# An antibody Fv against a Methanobrevibacter SseB N-terminal domain protein

The target was an SseB protein N-terminal domain-containing protein from Methanobrevibacter, possibly just one domain of it. The site combined an acidic loop, a short helical stretch and the polar loop following it. All structures and binding effects here were computed, and none was measured.

Target: MEINIEELKKVTLYCPTYKVDDDMNFIAFGDENNFKIAVFTTEEKYEAGYEYLKLDQQEQEYSLYTTDMELFIELAVNDDGFSGLIVNLPEDNMIVDSEKLASLK

Starting Fv: VH: EVQLVESGPGLVKPSETLSLTCTVSRFSVSSYRWTWIRQPPGKGLEWIGGINTRGYTWYSSWAKSRVTISVDTSKNQFSLKLSSVTAADTAVYYCARGGDLNFLFDLKFDLWGQGTLVTVSS VL: DIQMTQSPSSLSASVGDRVTITCQSIKSDILISYGWYQQKPGKAPKLLIYEASSLQSGVPSRFSGSGSGTDFTLTISSLQPEDFATYYCAGLDYPEGTVTFGQGTKVEIK

This is the structural model for those sequences.
Amino acid sequence: MEINIEELKKVTLYCPTYKVDDDMNFIAFGDENNFKIAVFTTEEKYEAGYEYLKLDQQEQEYSLYTTDMELFIELAVNDDGFSGLIVNLPEDNMIVDSEKLASLK
Amino acid sequence: EVQLVESGPGLVKPSETLSLTCTVSRFSVSSYRWTWIRQPPGKGLEWIGGINTRGYTWYSSWAKSRVTISVDTSKNQFSLKLSSVTAADTAVYYCARGGDLNFLFDLKFDLWGQGTLVTVSS
Amino acid sequence: DIQMTQSPSSLSASVGDRVTITCQSIKSDILISYGWYQQKPGKAPKLLIYEASSLQSGVPSRFSGSGSGTDFTLTISSLQPEDFATYYCAGLDYPEGTVTFGQGTKVEIK
Repeated sequence: MEINIEELKKVTLYCPTYKVDDDMNFIAFGDENNFKIAVFTTEEKYEAGYEYLKLDQQEQEYSLYTTDMELFIELAVNDDGFSGLIVNLPEDNMIVDSEKLASLK
Repeated sequence: EVQLVESGPGLVKPSETLSLTCTVSRFSVSSYRWTWIRQPPGKGLEWIGGINTRGYTWYSSWAKSRVTISVDTSKNQFSLKLSSVTAADTAVYYCARGGDLNFLFDLKFDLWGQGTLVTVSS
Repeated sequence: DIQMTQSPSSLSASVGDRVTITCQSIKSDILISYGWYQQKPGKAPKLLIYEASSLQSGVPSRFSGSGSGTDFTLTISSLQPEDFATYYCAGLDYPEGTVTFGQGTKVEIK
């Protein structure tokens, strides 16, 4: 089934995050002008993604942050560089574009 | 001003180990990702591998069995060892600074050394 | 490692021409990042474009990058005498952390 955006709005999102000077940051792919954020719809998928992305070998220390779609809807409205979400790497590898997210505001 | 300088022997005998050092100026070697890239005479660029700020290394598939990249923070240097060399390893070897730490990986080698020619010959 | 196929291998053009160089990866994956490098004879490569289309600081605006998926293009909108060089695309396979360069395109000014 393609992404059902109504159902996705209702789920908890499991997000790998790290801190720089007490500021929380998401994992981003791309650059400051065009980036996507990695999120997961279950803790099990988060753990699989953590392994796939080799987060234990990266420069930052990643921890789990849970949130909902509203955070990313607001980001899509307010940050022109944010281009969307990558959901459930590696298994599902689904893209939710920022234009679609912004339309839900 | 020269910020990355490759050094090491210009001639290496077949079957021996090629050993190069990149000396970093004006930057802490521990603050950036670093990479080695080579170019056989008259041919294209070939990525060898890199090292991140925590000491983890990634290598091209051909390099995994023969290459070691490491960092010496006390000398502000990082190095390349390539074992069991043949004439095919004759190339100009470049060290380069890796990309932005704000992203998991990026393809942004924005500072390069001048390169050093290593010839593999008996 | 991903494979990068760059074309053409060489081209000859006049000052003022629009030049297009293409690069194709065999692997189709949203986690591949692309870059473009310029190398003049006897010099180290210089970064032009990162993440497919972002222009490196100090690079003239006549250089642009575009494309997605497996097909990427470097465009020089109006070729200048100083653009005589060899150009390389590069691809990063994000999860593996490995980088591959294309074989290069030599641009000669008529």

Numbering runs sequentially along each chain rather than following an antibody scheme. Binder residues are marked VH or VL, and unmarked residues belong to the target.

Initially, CDR-H1 and CDR-H2 met Q57, Q58 and E59, while CDR-H3 reached across to the loop from A28 to D31, flanked by VL. Each mutant was built on and compared with the best design so far, the current lead.

## CDR-H2 and its neighbours

VH N52Q/F103L with VL Y94F was predicted to weaken binding greatly. In the starting design, VH N52 hydrogen-bonded to the Q57 backbone and lay against E59, VH F103 covered A28 through D31, and VL Y94 rested on F29. The mutant could not be placed reliably, so its contacts were unknown and no single mutation could be blamed.

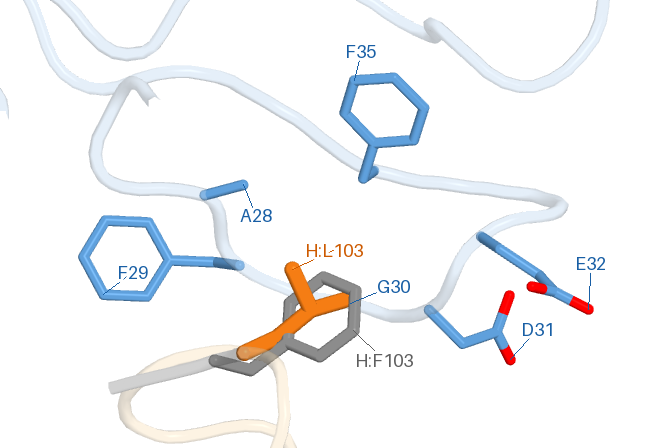
VH F103L is shown with target A28 to E32 and F35, with the old side chain gray, the new one orange and target residues blue. In every panel, a dashed line is a polar contact in that particular model; the text follows the consensus of the predictions, so the two can differ.

VH N52E/L101R/F105I also gave a large predicted loss. VH N52 and L101 had both packed against E59, while VH F105 only grazed Q58. Glutamate at VH 52 may have been repelled by E59, but with several mutations and no dependable model of the complex, that remained a guess.

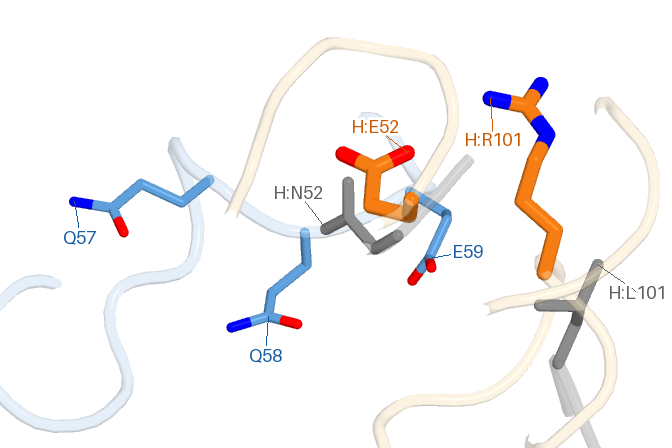
VH N52E/L101R is laid onto the earlier design's pose beside target Q57, Q58 and E59.

## VL beside D31

VL Y50K/S54G left predicted affinity essentially unchanged. The framework residue VL Y50 had packed on D31, whereas lysine merely brushed it, and glycine at VL 54 gave up a faint contact with the same residue. Hydrogen bonds appearing elsewhere, from VH R54 and L104 to the backbones of D56 and A28 respectively, may have compensated. Placing a positive charge near an aspartate had not produced a salt bridge.

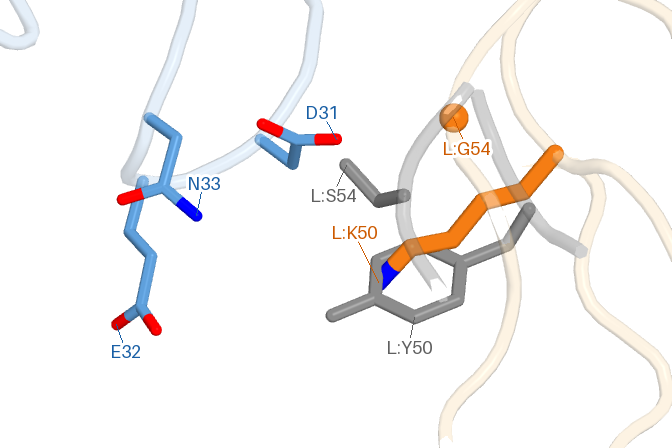
VL Y50K/S54G is shown with target D31, E32 and N33.

## CDR-H2 against Q57 and E59

VH N52Y alone was expected to reduce affinity sharply, and it left the binding mode uncertain. Asparagine's short amide had reached the Q57 backbone while fitting against E59. Glutamine, glutamate and tyrosine are all larger, suggesting that this position had little room to spare, although only tyrosine was tested by itself.

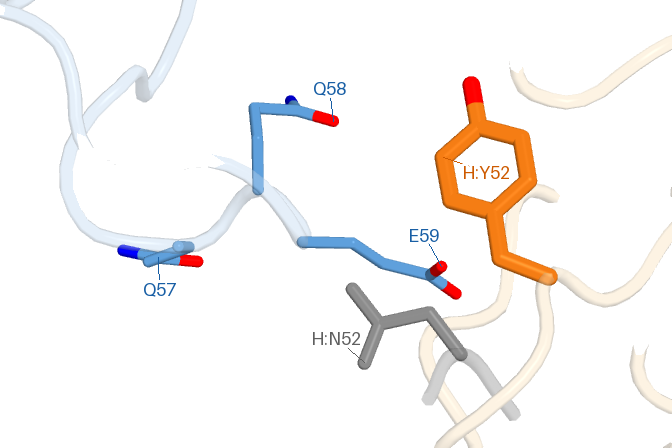
VH N52Y is shown with target Q57, Q58 and E59.

## CDR-L3 near K54

With VL E96Y, predicted binding stayed about the same. The glutamate had no lasting target contact and the tyrosine only skimmed K54, probably too little to matter. The starting design remained the current lead.

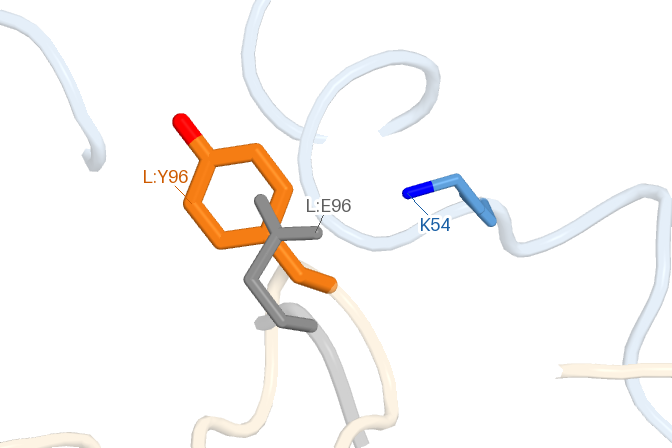
VL E96Y is shown with target K54.

## CDR-H3 and the surrounding loops

VH F103Q produced a predicted gain and became the current lead. Phenylalanine had covered A28 through D31, yet glutamine made no persistent contact. Instead the Fv shifted: VH N102 hydrogen-bonded to Q60 and VL L31 reached F35 and K36, while VL Y50 and E51 left D31 and G30. The gain therefore seemed to arise from the new placement.

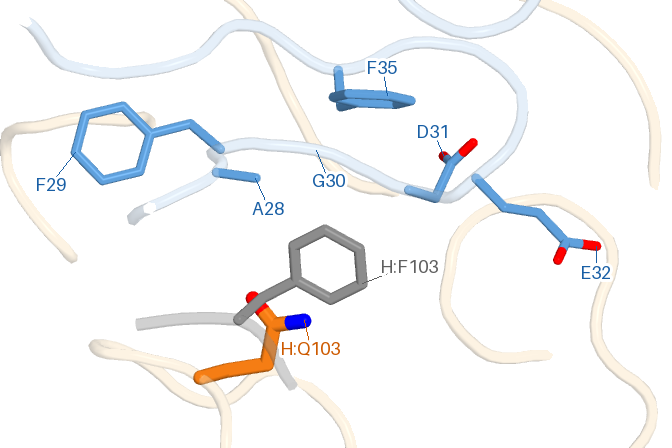
VH F103Q is shown with target A28 to E32 and F35.

For VH R54G/N102D, the prediction was a large loss. VH R54 had lain along Q57 and E59 and hydrogen-bonded to the Q58 backbone, while VH N102 bonded to Q60 and, through its backbone, to Y18. No trustworthy pose emerged. Removing a positive charge and adding a negative one plausibly suited this acidic surface poorly, but the effects could not be separated.

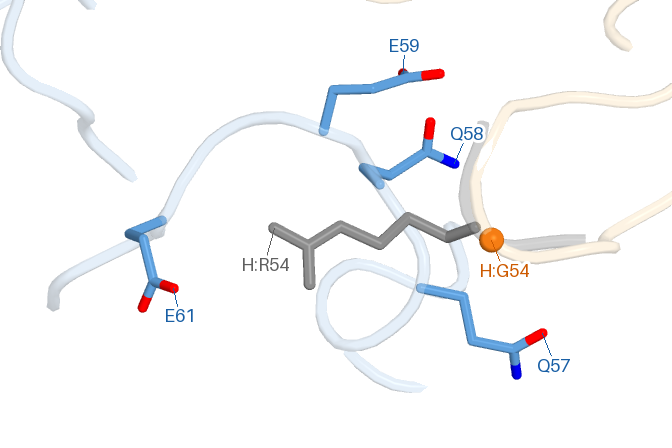
VH R54G is laid onto the earlier design's pose beside target Q57, Q58, E59 and E61.

VL L31E, in CDR-L1, was predicted to weaken binding. Leucine had nestled against F29, G30, N34, F35 and K36. Glutamate formed a salt bridge with K36 and a hydrogen bond to N34, but no longer packed on G30 or F35. Those polar bonds apparently did not repay the cost of putting a charge beside aromatic rings.

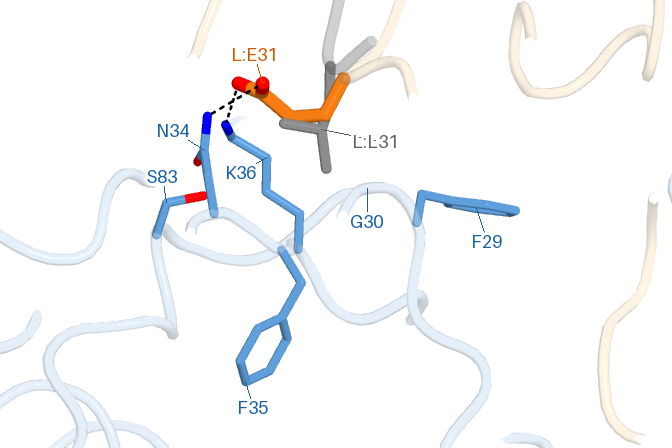
VL L31E is shown with target F29, G30, N34, F35, K36 and S83.

VH R33K/L104S was likewise expected to reduce affinity. Lysine at VH 33 still touched E59 but lacked arginine's salt bridge. Serine at VH 104 hydrogen-bonded to the A28 backbone but gave up leucine's packing against I27, F29, L53 and Q58. The Fv also moved, losing the contacts from VH N102 to Q60 and from VL L31 to F35 and K36. Either mutation could have been responsible.

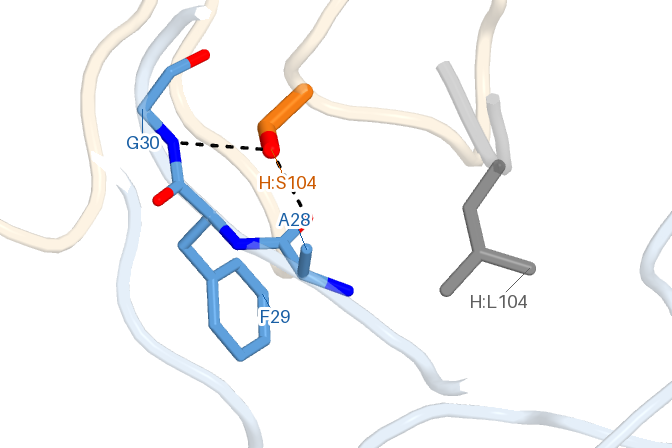
VH L104S is shown with target A28, F29 and G30, with the old binder laid onto the new pose.

## CDR-H3 along the acidic loop

VH Q103F/D106Q with VL I32L brought a large predicted gain, making this mutant the current lead. None of the replaced residues had held a steady target contact. The restored phenylalanine now spread over A28, G30, D31, E32 and F35, and VH Q106 hydrogen-bonded to the G30 backbone, while VL L32 remained uninvolved. As the pose shifted, VH L104 gained a backbone hydrogen bond with A28, although VH T53 and N102 lost their bonds to E59 and Q60.

The starting design also had VH F103, so the ring alone could not explain the advance. Replacing aspartate with a neutral hydrogen-bond donor may have let CDR-H3 settle against the acidic loop, though no mutant isolated that change.

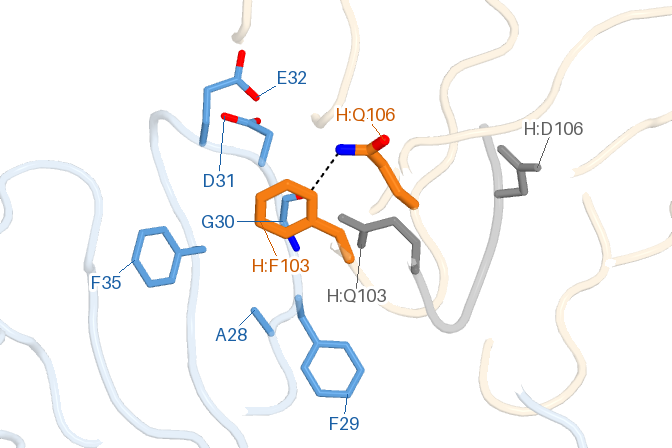
VH Q103F/D106Q is shown with target A28 to E32 and F35.

VH N102K/F105G was expected to enhance affinity, and it was carried forward as the current lead. In the shifted pose VH N102 had only grazed Y18 and A28, whereas lysine formed a salt bridge with E32. VH G105 dropped phenylalanine's faint contacts with F29, L53 and Q58. Meanwhile VL Y94 packed on L53, which VH L104 had left, and hydrogen-bonded to its backbone and to Q58. Both the charge pairing and the room freed by glycine may have helped.

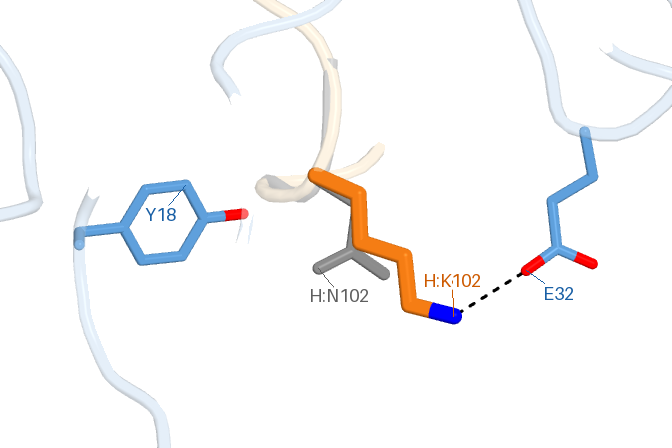
VH N102K is shown with target Y18 and E32.

VH Y56F/L104G with VL E96R was predicted to weaken binding substantially. VH F56 still packed on Q57, and VL R96 lost only a marginal contact with K54. VH G104 kept the backbone bond with A28 but had no side chain to meet I27, F29 and Q58. CDR-L3 also loosened, with VL Y94 losing its bond to L53 and VL P95 leaving L53 and K54. As with the serine mutant, the missing leucine was a likely cause, but not an isolated one.

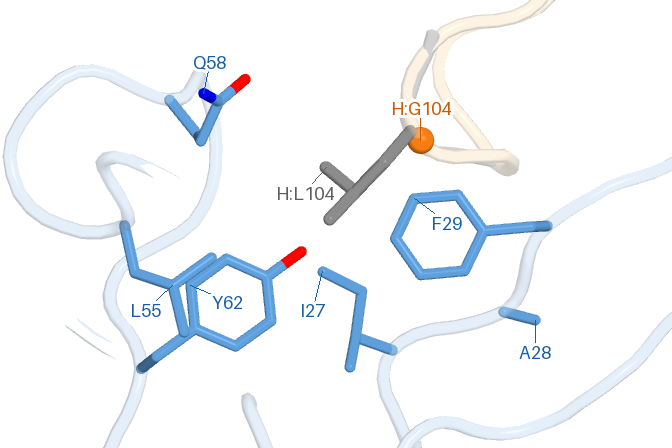
VH L104G is shown with target I27, A28, F29, L55, Q58 and Y62.

## CDR-L2 and CDR-H2 at D31 and Q57

VL S54T made no appreciable difference to predicted affinity. Serine by now hydrogen-bonded to D31, and threonine preserved that bond while adding some packing. Either small hydroxyl side chain seemed to serve.

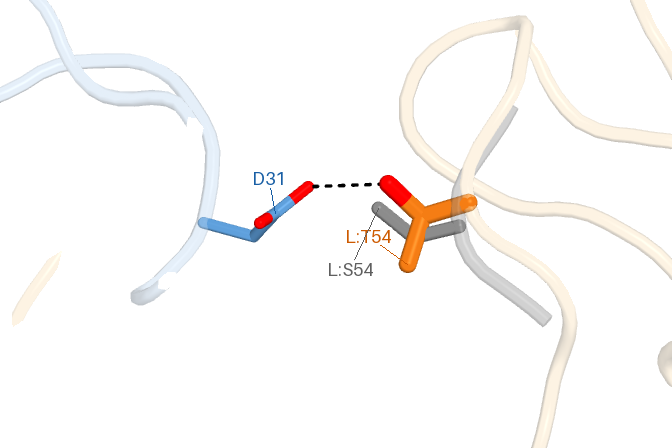
VL S54T is shown with target D31.

VH Y56N with VL E51N was also predicted to bind about as well as the current lead. Both asparagines kept the earlier packing, VH N56 on Q57 and VL N51 on G30 and D31. VH N56 added a hydrogen bond to the Q57 backbone, and VL N51 bonded to D31 and the N34 backbone. Such bonds may simply have replaced ones to water.

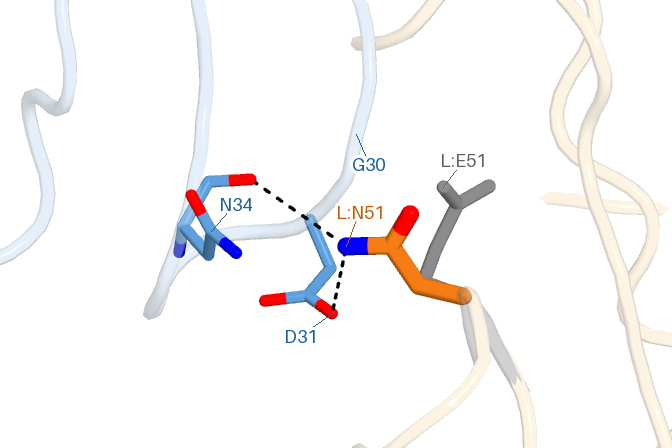
VL E51N is shown with target G30, D31 and N34.

The predicted effect of VH Y56T was negligible. Threonine traded tyrosine's packing on Q57 for a hydrogen bond to its backbone, suggesting that this position did not need an aromatic ring.

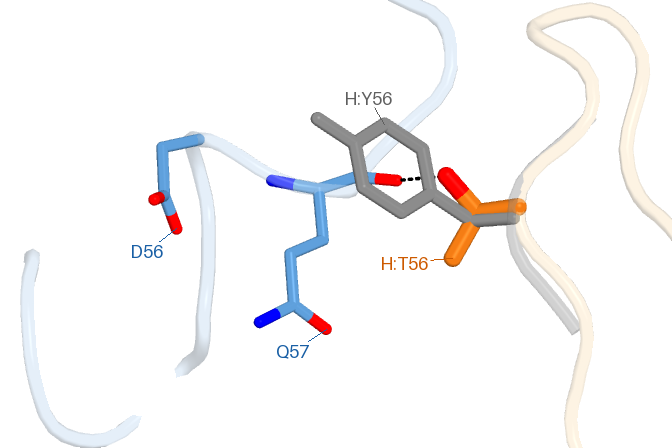
VH Y56T is shown with target D56 and Q57.

## The interface as a whole

The best design carried VH N102K/F105G/D106Q and VL I32L, with VH F103 restored. It was predicted to bind far more strongly than the starting Fv, and its interface was modelled with confidence.

Final Fv: VH: EVQLVESGPGLVKPSETLSLTCTVSRFSVSSYRWTWIRQPPGKGLEWIGGINTRGYTWYSSWAKSRVTISVDTSKNQFSLKLSSVTAADTAVYYCARGGDLKFLGQLKFDLWGQGTLVTVSS VL: DIQMTQSPSSLSASVGDRVTITCQSIKSDILLSYGWYQQKPGKAPKLLIYEASSLQSGVPSRFSGSGSGTDFTLTISSLQPEDFATYYCAGLDYPEGTVTFGQGTKVEIK

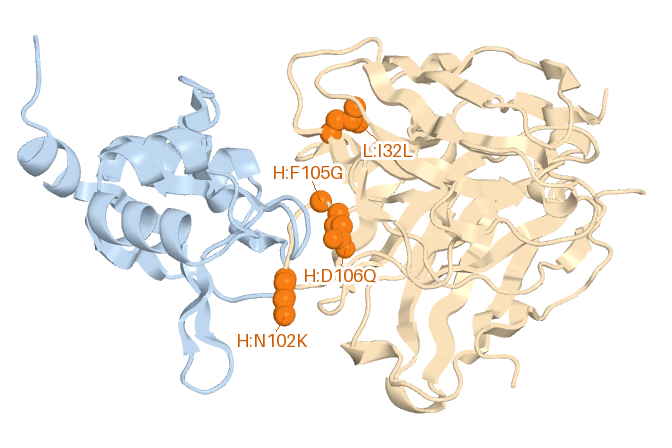
The final complex is shown with the target pale blue, the binder pale orange and side chains that differ from the start as orange spheres.

Around Q57 to E59, the predictions favored a compact asparagine at VH 52, flanked by arginines at VH 33 and 54. Along the acidic loop, they favored lysine at VH 102 facing E32, phenylalanine at VH 103 and neutral glutamine at VH 106, with glycine at VH 105. Around F29, they favored hydrophobic packing from VH L104 and VL L31, with VL Y94 also reaching L53 and Q58. Apart from VH 52 and VL 31, these preferences rested on combined mutations and modelled contacts.

The predictions argued against enlarging VH 52 or making VL 31 acidic and, less directly, against shrinking VH 104 or adding negative charge near the target's carboxylates. Changes at VH 56 and VL 50, 51, 54 and 96 could be tolerated, but extra polar contacts at the margins brought no clear predicted gain.